Design review of an antibody Fv against a bacterial DUF2007 domain-containing protein

The starting design is an antibody Fv that sits against a mostly helical face of its target, a bacterial DUF2007 domain-containing protein. All structures and outcomes here are computed predictions, and none has been measured.

Target: MKKNRTVKVYTAKDQFEANLIKGLLESEGIPCNLVTQVPHSVYPFTVDGLAEVQIMVREEDADRAREIIESKEGEKNNQL

Starting design: VH: QVQLLESGAELARPGASVKLSCKASGYTFRDDFMQWVRQRPGQGLEWIGAIEPQKGQTRYSQKFKGKATLTADTSSSTASMQLSSLASEDSAVYYCAREEYAIDYWGQGTSVTVSS VL: DIQMTQSPSSLSASLGGKVTITCKANQDIFRAIAWYQHKPGKGPRLLIYYKNKLESGISSRFSGSGSGRDYSFSISNLEPEDAATYYCLQIGSSVQTFGGGTKLEIK

Structure prediction before any mutation:
């Protein structure tokens, strides 16, 4: 099976947000990896990626991961 | 293998400042958050704040904003907390602790005594 | 900051017995809770994280459950070394919060 690919499901603005999302997903049984921007190893040369953290999951988990993240984001927006 | 070695006991007067240090080993310091927690005599644990060591970003509990200032030096694998405007209620044991998924390794604690 | 209410504040139990400690948050923390054991003269020790995940090297006599705002922690088959103070910690916010603690005595 070709289910070992990983895909991005969220871009966190910083490591604090990334750790919260990682914890949420892993508590639901979705393993994930955090990928931070590596210094200048790829193009383009923007530094915006140094603050951001990509949350990567297996492709088979992507839809479920996005649903979980959207549910939490919806509750956060309702707090305002 | 993970080891957090905290600085020695501090004796301070009211109004002074102290700086506590926490030297980490056995893991890649820049990769994990460092947390700070205190326990006053006869009281429970209080979460103070956390630092992301690579960029130096911090979060503090509301109670400790203006009291605690967290820093980290990735070249020496050392996290530090400065406590300012010390009062008797700041007498406590202060812990540094590493967070990977949750706080999983703790230092031995540093005693701070504030007395006139 | 999220408020955590831990109960009971103290507890006495017999060897071989079972105890349950609860923590209630004032908002949903989405299973993001950890449980710690703290003995005098030592740093706290992580037992359970994300509600029910057992830390490596920790006995399966420790367990956790709950959802939403309400969480429980249990110790089965109590041993003398379980005498300690236990704390919950909410980790569902970047600003974390301990419960008030539960002092467990073993008779």

Residues are numbered sequentially along each chain, not by an antibody scheme. Heavy-chain Phe33, Ala50 and Arg59 and light-chain Ser94 surround target Phe16, and the arginine also forms a salt bridge with target Asp14. Light-chain Arg31, Tyr50 and Lys53 meet the target helix around Ser27. Light-chain Phe30 rests against target Glu75, with light-chain Asp28 placing a like charge nearby. Each trial is compared with the reference, the best design so far.

1. Heavy-chain E52D is combined with light-chain E55H+G92V. Heavy-chain Glu52 lies against target Gln15, light-chain Glu55 has no lasting contact, and light-chain Gly92 grazes target Leu20 and Lys72. Predicted affinity falls sharply. The variant cannot be placed reliably on the target. Valine may not suit the space or backbone shape that glycine allows, but its effect is not isolated.

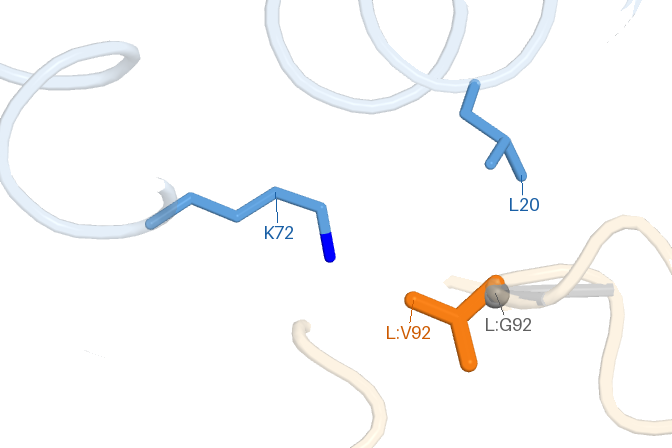
Light-chain G92V is overlaid on the reference pose near target Leu20 and Lys72, with the old residue gray, the new one orange and the target's residues blue. Only one of the repeated predictions is pictured each time, with dashes for its possible hydrogen bonds; some don't hold up in repeat predictions, and the text doesn't count them.

2. Heavy-chain E52D+K55N+R59K changes three CDR-H2 residues: Glu52 touches target Gln15, Lys55 touches target Ala51, and Arg59 engages target Asp14 and Phe16. Predicted affinity rises, and this becomes the reference. Heavy-chain Asp52 now meets target Phe16, heavy-chain Asn55 meets target His40, and the new lysine keeps both arginine contacts. Light-chain Asp28 gains a backbone hydrogen bond to target Glu75 and light-chain Gln27 reaches target Gln79, while light-chain Ser94 eases off target Phe16. Shorter side chains may let the Fv settle more favorably.

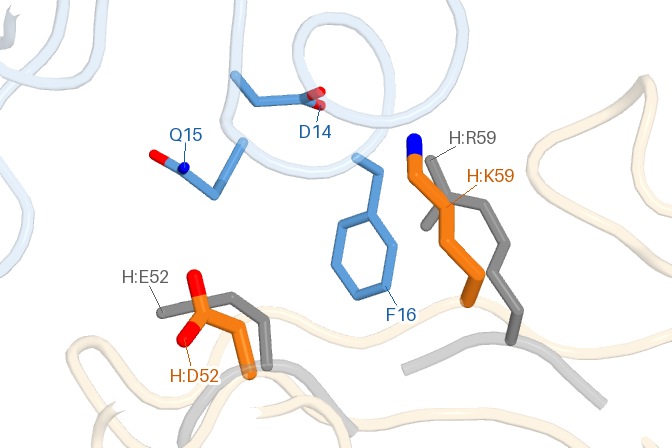
Heavy-chain R59K and E52D are shown with target Asp14, Gln15 and Phe16.

3. In heavy-chain D32Y+Q57N+K59R, the aspartate has no regular partner, the glutamine brushes target Asp14 to Phe16, Thr46 and Ala51, and the lysine holds target Asp14 and Phe16. The set is predicted to be very harmful. No dependable pose emerges, so contacts cannot explain the loss, and arginine already fits this position in the starting design.

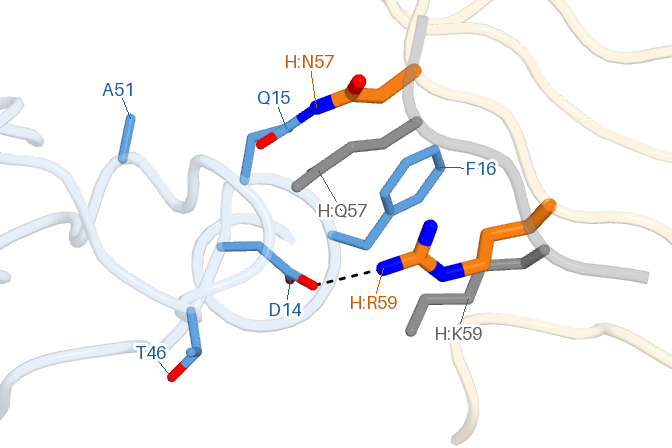
Heavy-chain K59R and Q57N are shown with target Asp14, Gln15, Phe16, Thr46 and Ala51.

4. Heavy-chain F33L+Q57N+Y101N replaces the ring covering target Gln15, Phe16 and Asn19, the same lightly engaged glutamine, and a tyrosine without stable contact. It is predicted to impair binding. The leucine misses target Asn19, both asparagines make only faint contact, and heavy-chain Lys59 loses its salt bridge. A broad aromatic face probably covers this patch better than leucine does.

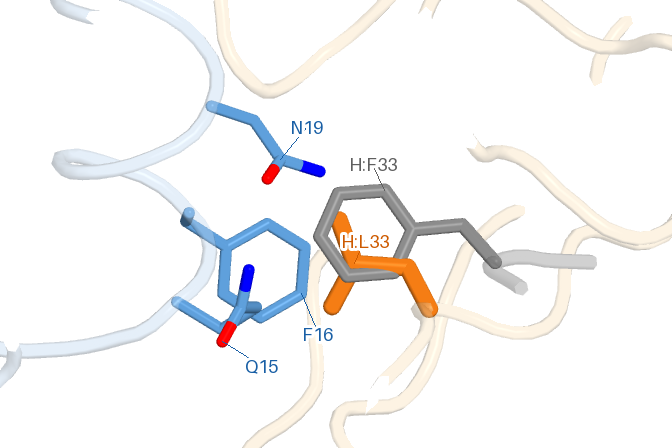
Heavy-chain F33L is shown with target Gln15, Phe16 and Asn19.

5. Heavy-chain N55D comes with light-chain Y50H+G92S. The asparagine touches target His40, the tyrosine lies over target Gly23 and Ser27, and the glycine backbone hydrogen-bonds to target Lys72. These substitutions are expected to hurt. Histidine keeps the tyrosine's partners, but aspartate leaves target His40, and serine only skims target Leu20. Either lost interaction could contribute.

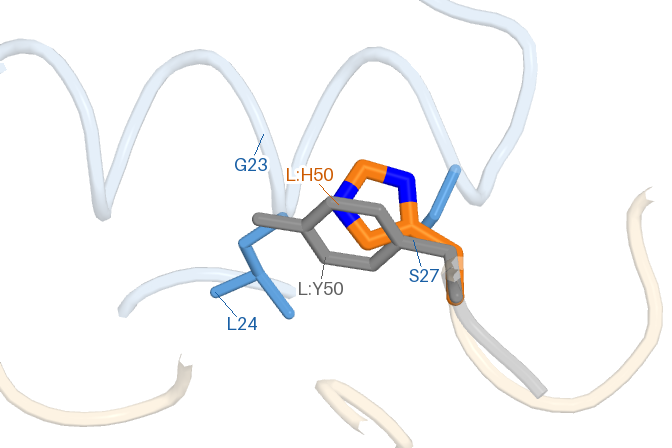
Light-chain Y50H is shown with target Gly23, Leu24 and Ser27.

6. Heavy-chain R30T+F33L+K59R alters an arginine that grazes target His40 and Ser41, the ring over target Gln15, Phe16 and Asn19, and the lysine paired with target Asp14. Predicted affinity falls. The salt bridge survives, but threonine finds no partner, leucine again misses target Asn19, and heavy-chain Asp52 leaves target Phe16. The repeat casts suspicion on the leucine without isolating it.

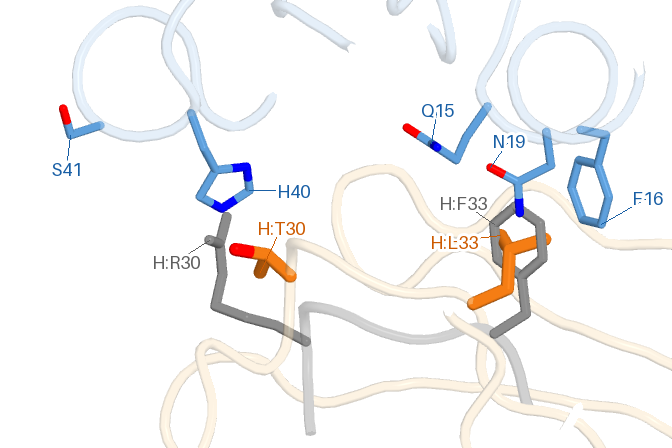
Heavy-chain F33L and R30T are shown with target Gln15, Phe16, Asn19, His40 and Ser41.

7. Heavy-chain K59Y joins light-chain G92Y+S94L. The lysine pairs with target Asp14, the glycine bonds to target Lys72, and the serine lightly contacts target Phe16, Glu17 and Leu20. The combination is predicted to impair binding severely, and it yields no trustworthy pose. Tyrosine cannot form the salt bridge, and two larger side chains may crowd CDR-L3.

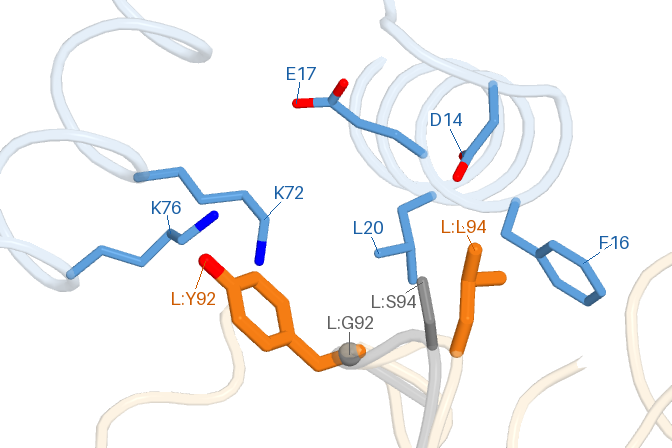
Light-chain G92Y and S94L are overlaid on the reference pose with target Asp14, Phe16, Glu17, Leu20, Lys72 and Lys76.

8. Light-chain Q27S+I91V+G92Q changes a glutamine against target Gln79, an isoleucine just reaching target Leu20, and the glycine bonded to target Lys72. Predicted affinity falls steeply. The placement of the Fv is uncertain, though the result fits a preference for glycine at light-chain position 92.

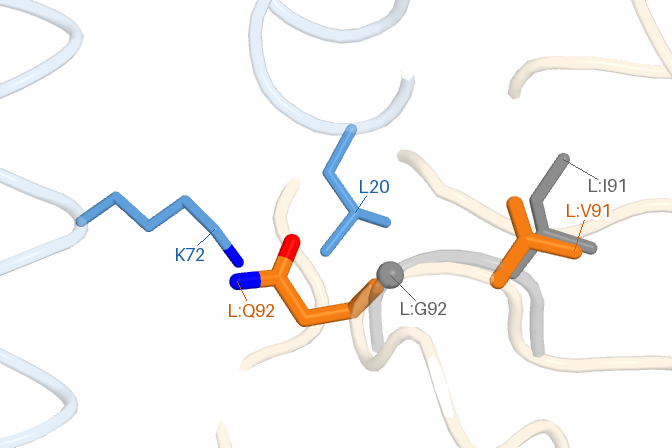
Light-chain G92Q and I91V are overlaid on the reference pose with target Leu20 and Lys72.

9. Heavy-chain T58N accompanies light-chain Y50F+G92S. The threonine skims target Phe16, the tyrosine covers target Gly23 and Ser27, and the glycine bonds to target Lys72. This set is predicted to be harmful. Phenylalanine adds contact with target Leu20 and Leu24, but serine again lacks the bond to target Lys72, and heavy-chain Ala50 comes off target Phe16. The wider nonpolar contact apparently does not offset the losses.

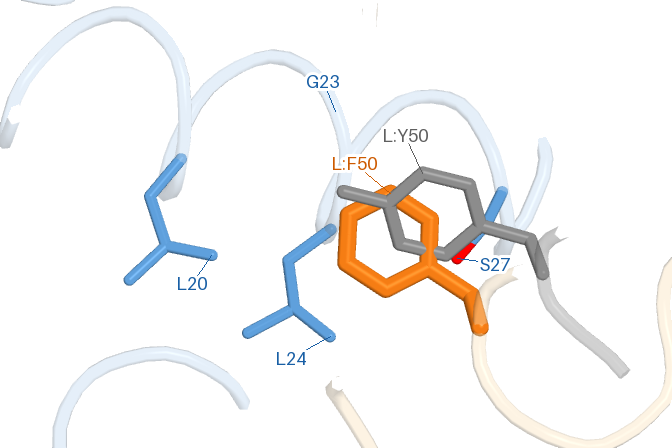
Light-chain Y50F is shown with target Leu20, Gly23, Leu24 and Ser27.

10. Heavy-chain A50I is tried with light-chain Y50N+S93V. The alanine touches target Phe16, the tyrosine covers target Gly23 and Ser27, and the serine brushes target Leu20. Predicted affinity falls. Isoleucine keeps target Phe16, asparagine hydrogen-bonds to the backbone of target Gly23, and valine meets target Glu17. However, the pose shifts and the light-chain backbone bonds to target Lys72 and Glu75 disappear, which may outweigh the gains.

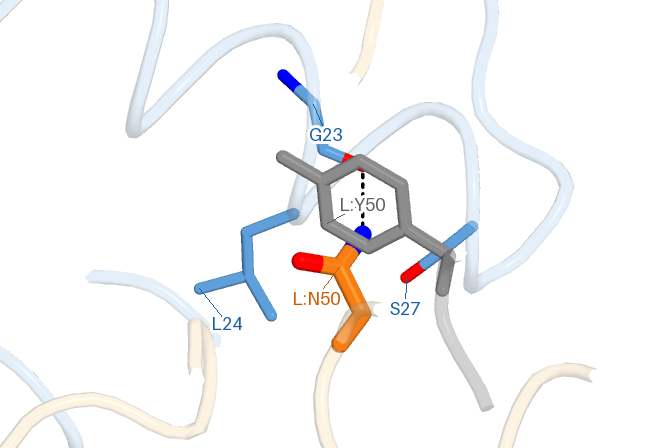
Light-chain Y50N is shown with target Gly23, Leu24 and Ser27.

11. Heavy-chain K59R+E99Y+Y101N changes the lysine on target Asp14 and Phe16 and two CDR-H3 residues without lasting contacts. It is predicted to improve binding and becomes the reference. Arginine keeps both partners, the new tyrosine has none, and asparagine grazes target Lys22 and Glu26. Light-chain Ser94 returns to target Phe16, but that also happens in less favorable variants, so the contacts do not clearly explain the gain.

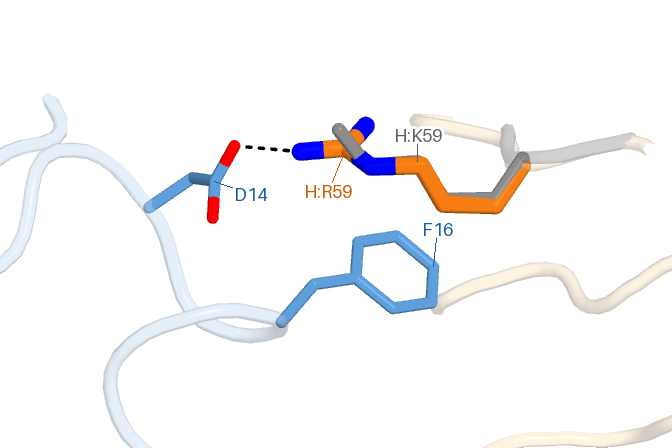
Heavy-chain K59R is shown with target Asp14 and Phe16.

12. Light-chain R31A+K53S+S94L replaces two basic residues loosely touching the target between Glu26 and Glu28, and the serine against target Phe16. The set is expected to hurt badly. No convincing pose results. Removing positive charge beside an acidic patch and crowding target Phe16 are both plausible causes.

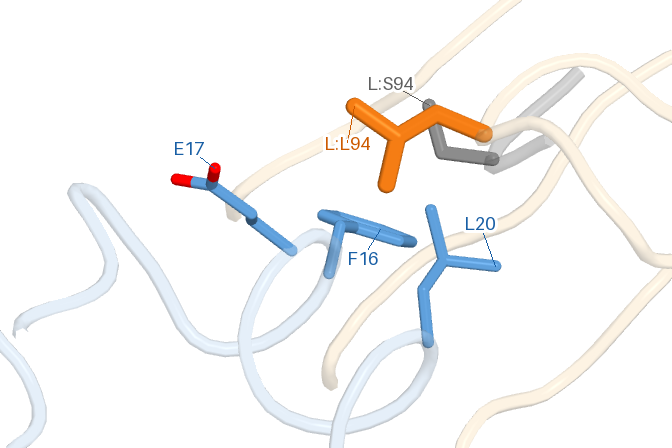
Light-chain S94L is overlaid on the reference pose with target Phe16, Glu17 and Leu20.

13. Heavy-chain R30T+D32Y is combined with light-chain A32L. The arginine grazes target His40, while the aspartate and alanine have no regular partners. Predicted affinity rises, making this the reference. Neither new heavy-chain residue engages the target, but light-chain Leu32 settles on target Gly23 and Leu24. Heavy-chain Asn101 gains a hydrogen bond to target Lys22, and light-chain Tyr50 reaches target Glu26. Leucine plausibly fills a nonpolar gap over the helix, although the gain belongs to the three substitutions together.

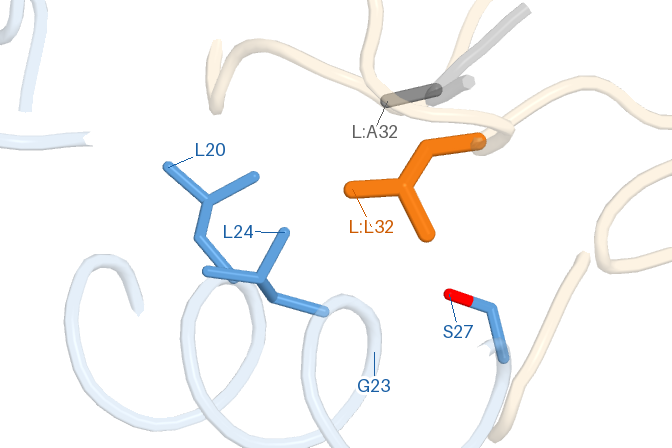
Light-chain A32L is shown with target Leu20, Gly23, Leu24 and Ser27.

14. Heavy-chain F33W comes with light-chain R31E+S94N. The phenylalanine covers target Gln15, Phe16 and Asn19, the arginine hydrogen-bonds to the backbone of target Ser27, and the serine touches target Phe16. The combination is predicted to be strongly harmful, and the Fv finds no reliable position. The larger residues may crowd target Phe16, and glutamate may be repelled by target Glu26 and Glu28.

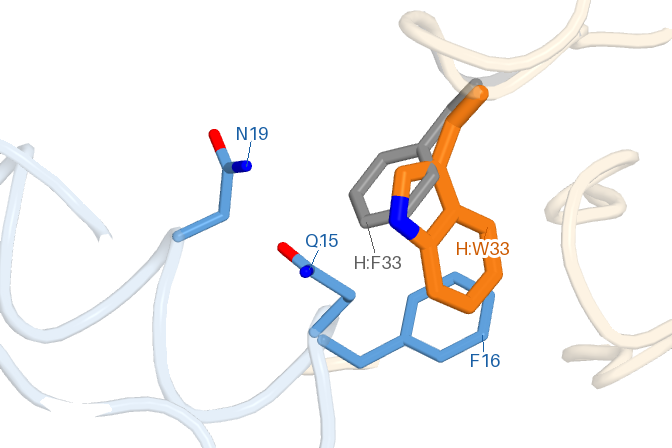
Heavy-chain F33W is overlaid on the reference pose with target Gln15, Phe16 and Asn19.

15. Light-chain F30Y+G92D+S94Y changes the ring against target Leu24, Lys72 and Glu75, the glycine now only brushing target Leu20, and the serine on target Phe16. Predicted affinity falls by a large margin, yet the new contacts look favorable. Light-chain Tyr30 hydrogen-bonds to target Glu75, light-chain Asp92 forms a salt bridge with target Lys72, and light-chain Tyr94 spreads over target Phe16, Glu17 and Leu20. They do not explain the loss, which might reflect loop strain or the cost of burying polar groups.

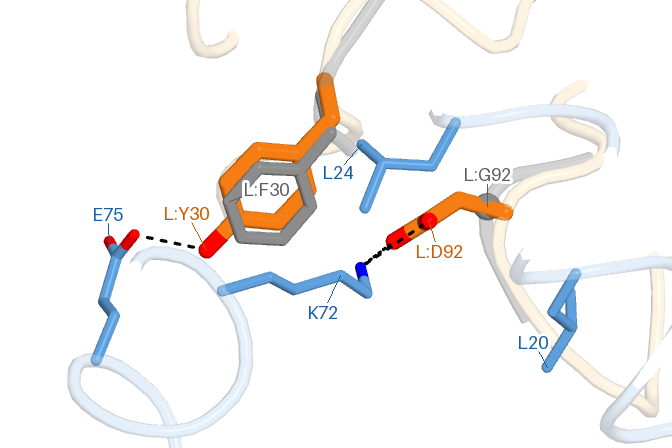
Light-chain F30Y and G92D are shown with target Leu20, Leu24, Lys72 and Glu75.

The best design overall comes from trial 13. It carries heavy-chain R30T+D32Y+E52D+K55N+E99Y+Y101N and light-chain A32L, with heavy-chain Arg59 restored. Its predicted binding is far better than that of the starting design, and its interface is modelled with moderate confidence.

Final design: VH: QVQLLESGAELARPGASVKLSCKASGYTFTDYFMQWVRQRPGQGLEWIGAIDPQNGQTRYSQKFKGKATLTADTSSSTASMQLSSLASEDSAVYYCARYENAIDYWGQGTSVTVSS VL: DIQMTQSPSSLSASLGGKVTITCKANQDIFRLIAWYQHKPGKGPRLLIYYKNKLESGISSRFSGSGSGRDYSFSISNLEPEDAATYYCLQIGSSVQTFGGGTKLEIK

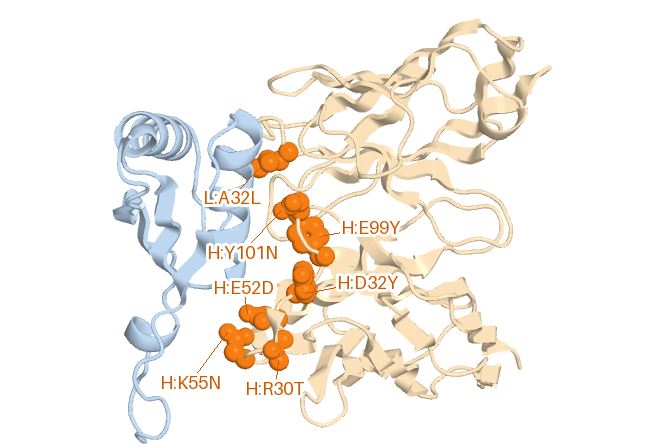
The final complex is shown with the target pale blue, the binder pale orange, and side chains that differ from the start as orange spheres.

The predictions favor a close fit around target Phe16, with phenylalanine at heavy-chain position 33 and compact neighbors in heavy-chain Ala50, heavy-chain Asp52 and light-chain Ser94. Heavy-chain position 59 suits a positive side chain, arginine or lysine, for target Asp14. Along the target surface from Gly23 to Ser27, they favor nonpolar and aromatic cover from light-chain Phe30, Leu32 and Tyr50, flanked by hydrogen bonds from light-chain Arg31 and heavy-chain Asn101.

They disfavor replacing light-chain Gly92 or Tyr50, enlarging light-chain Ser94, removing the positive charge of light-chain Arg31, and exchanging heavy-chain Phe33 for leucine or tryptophan. Each caution is inferred from combined substitutions. Overall, the predictions favor keeping light-chain positions 92 and 94 small, even when larger side chains offer extra contacts.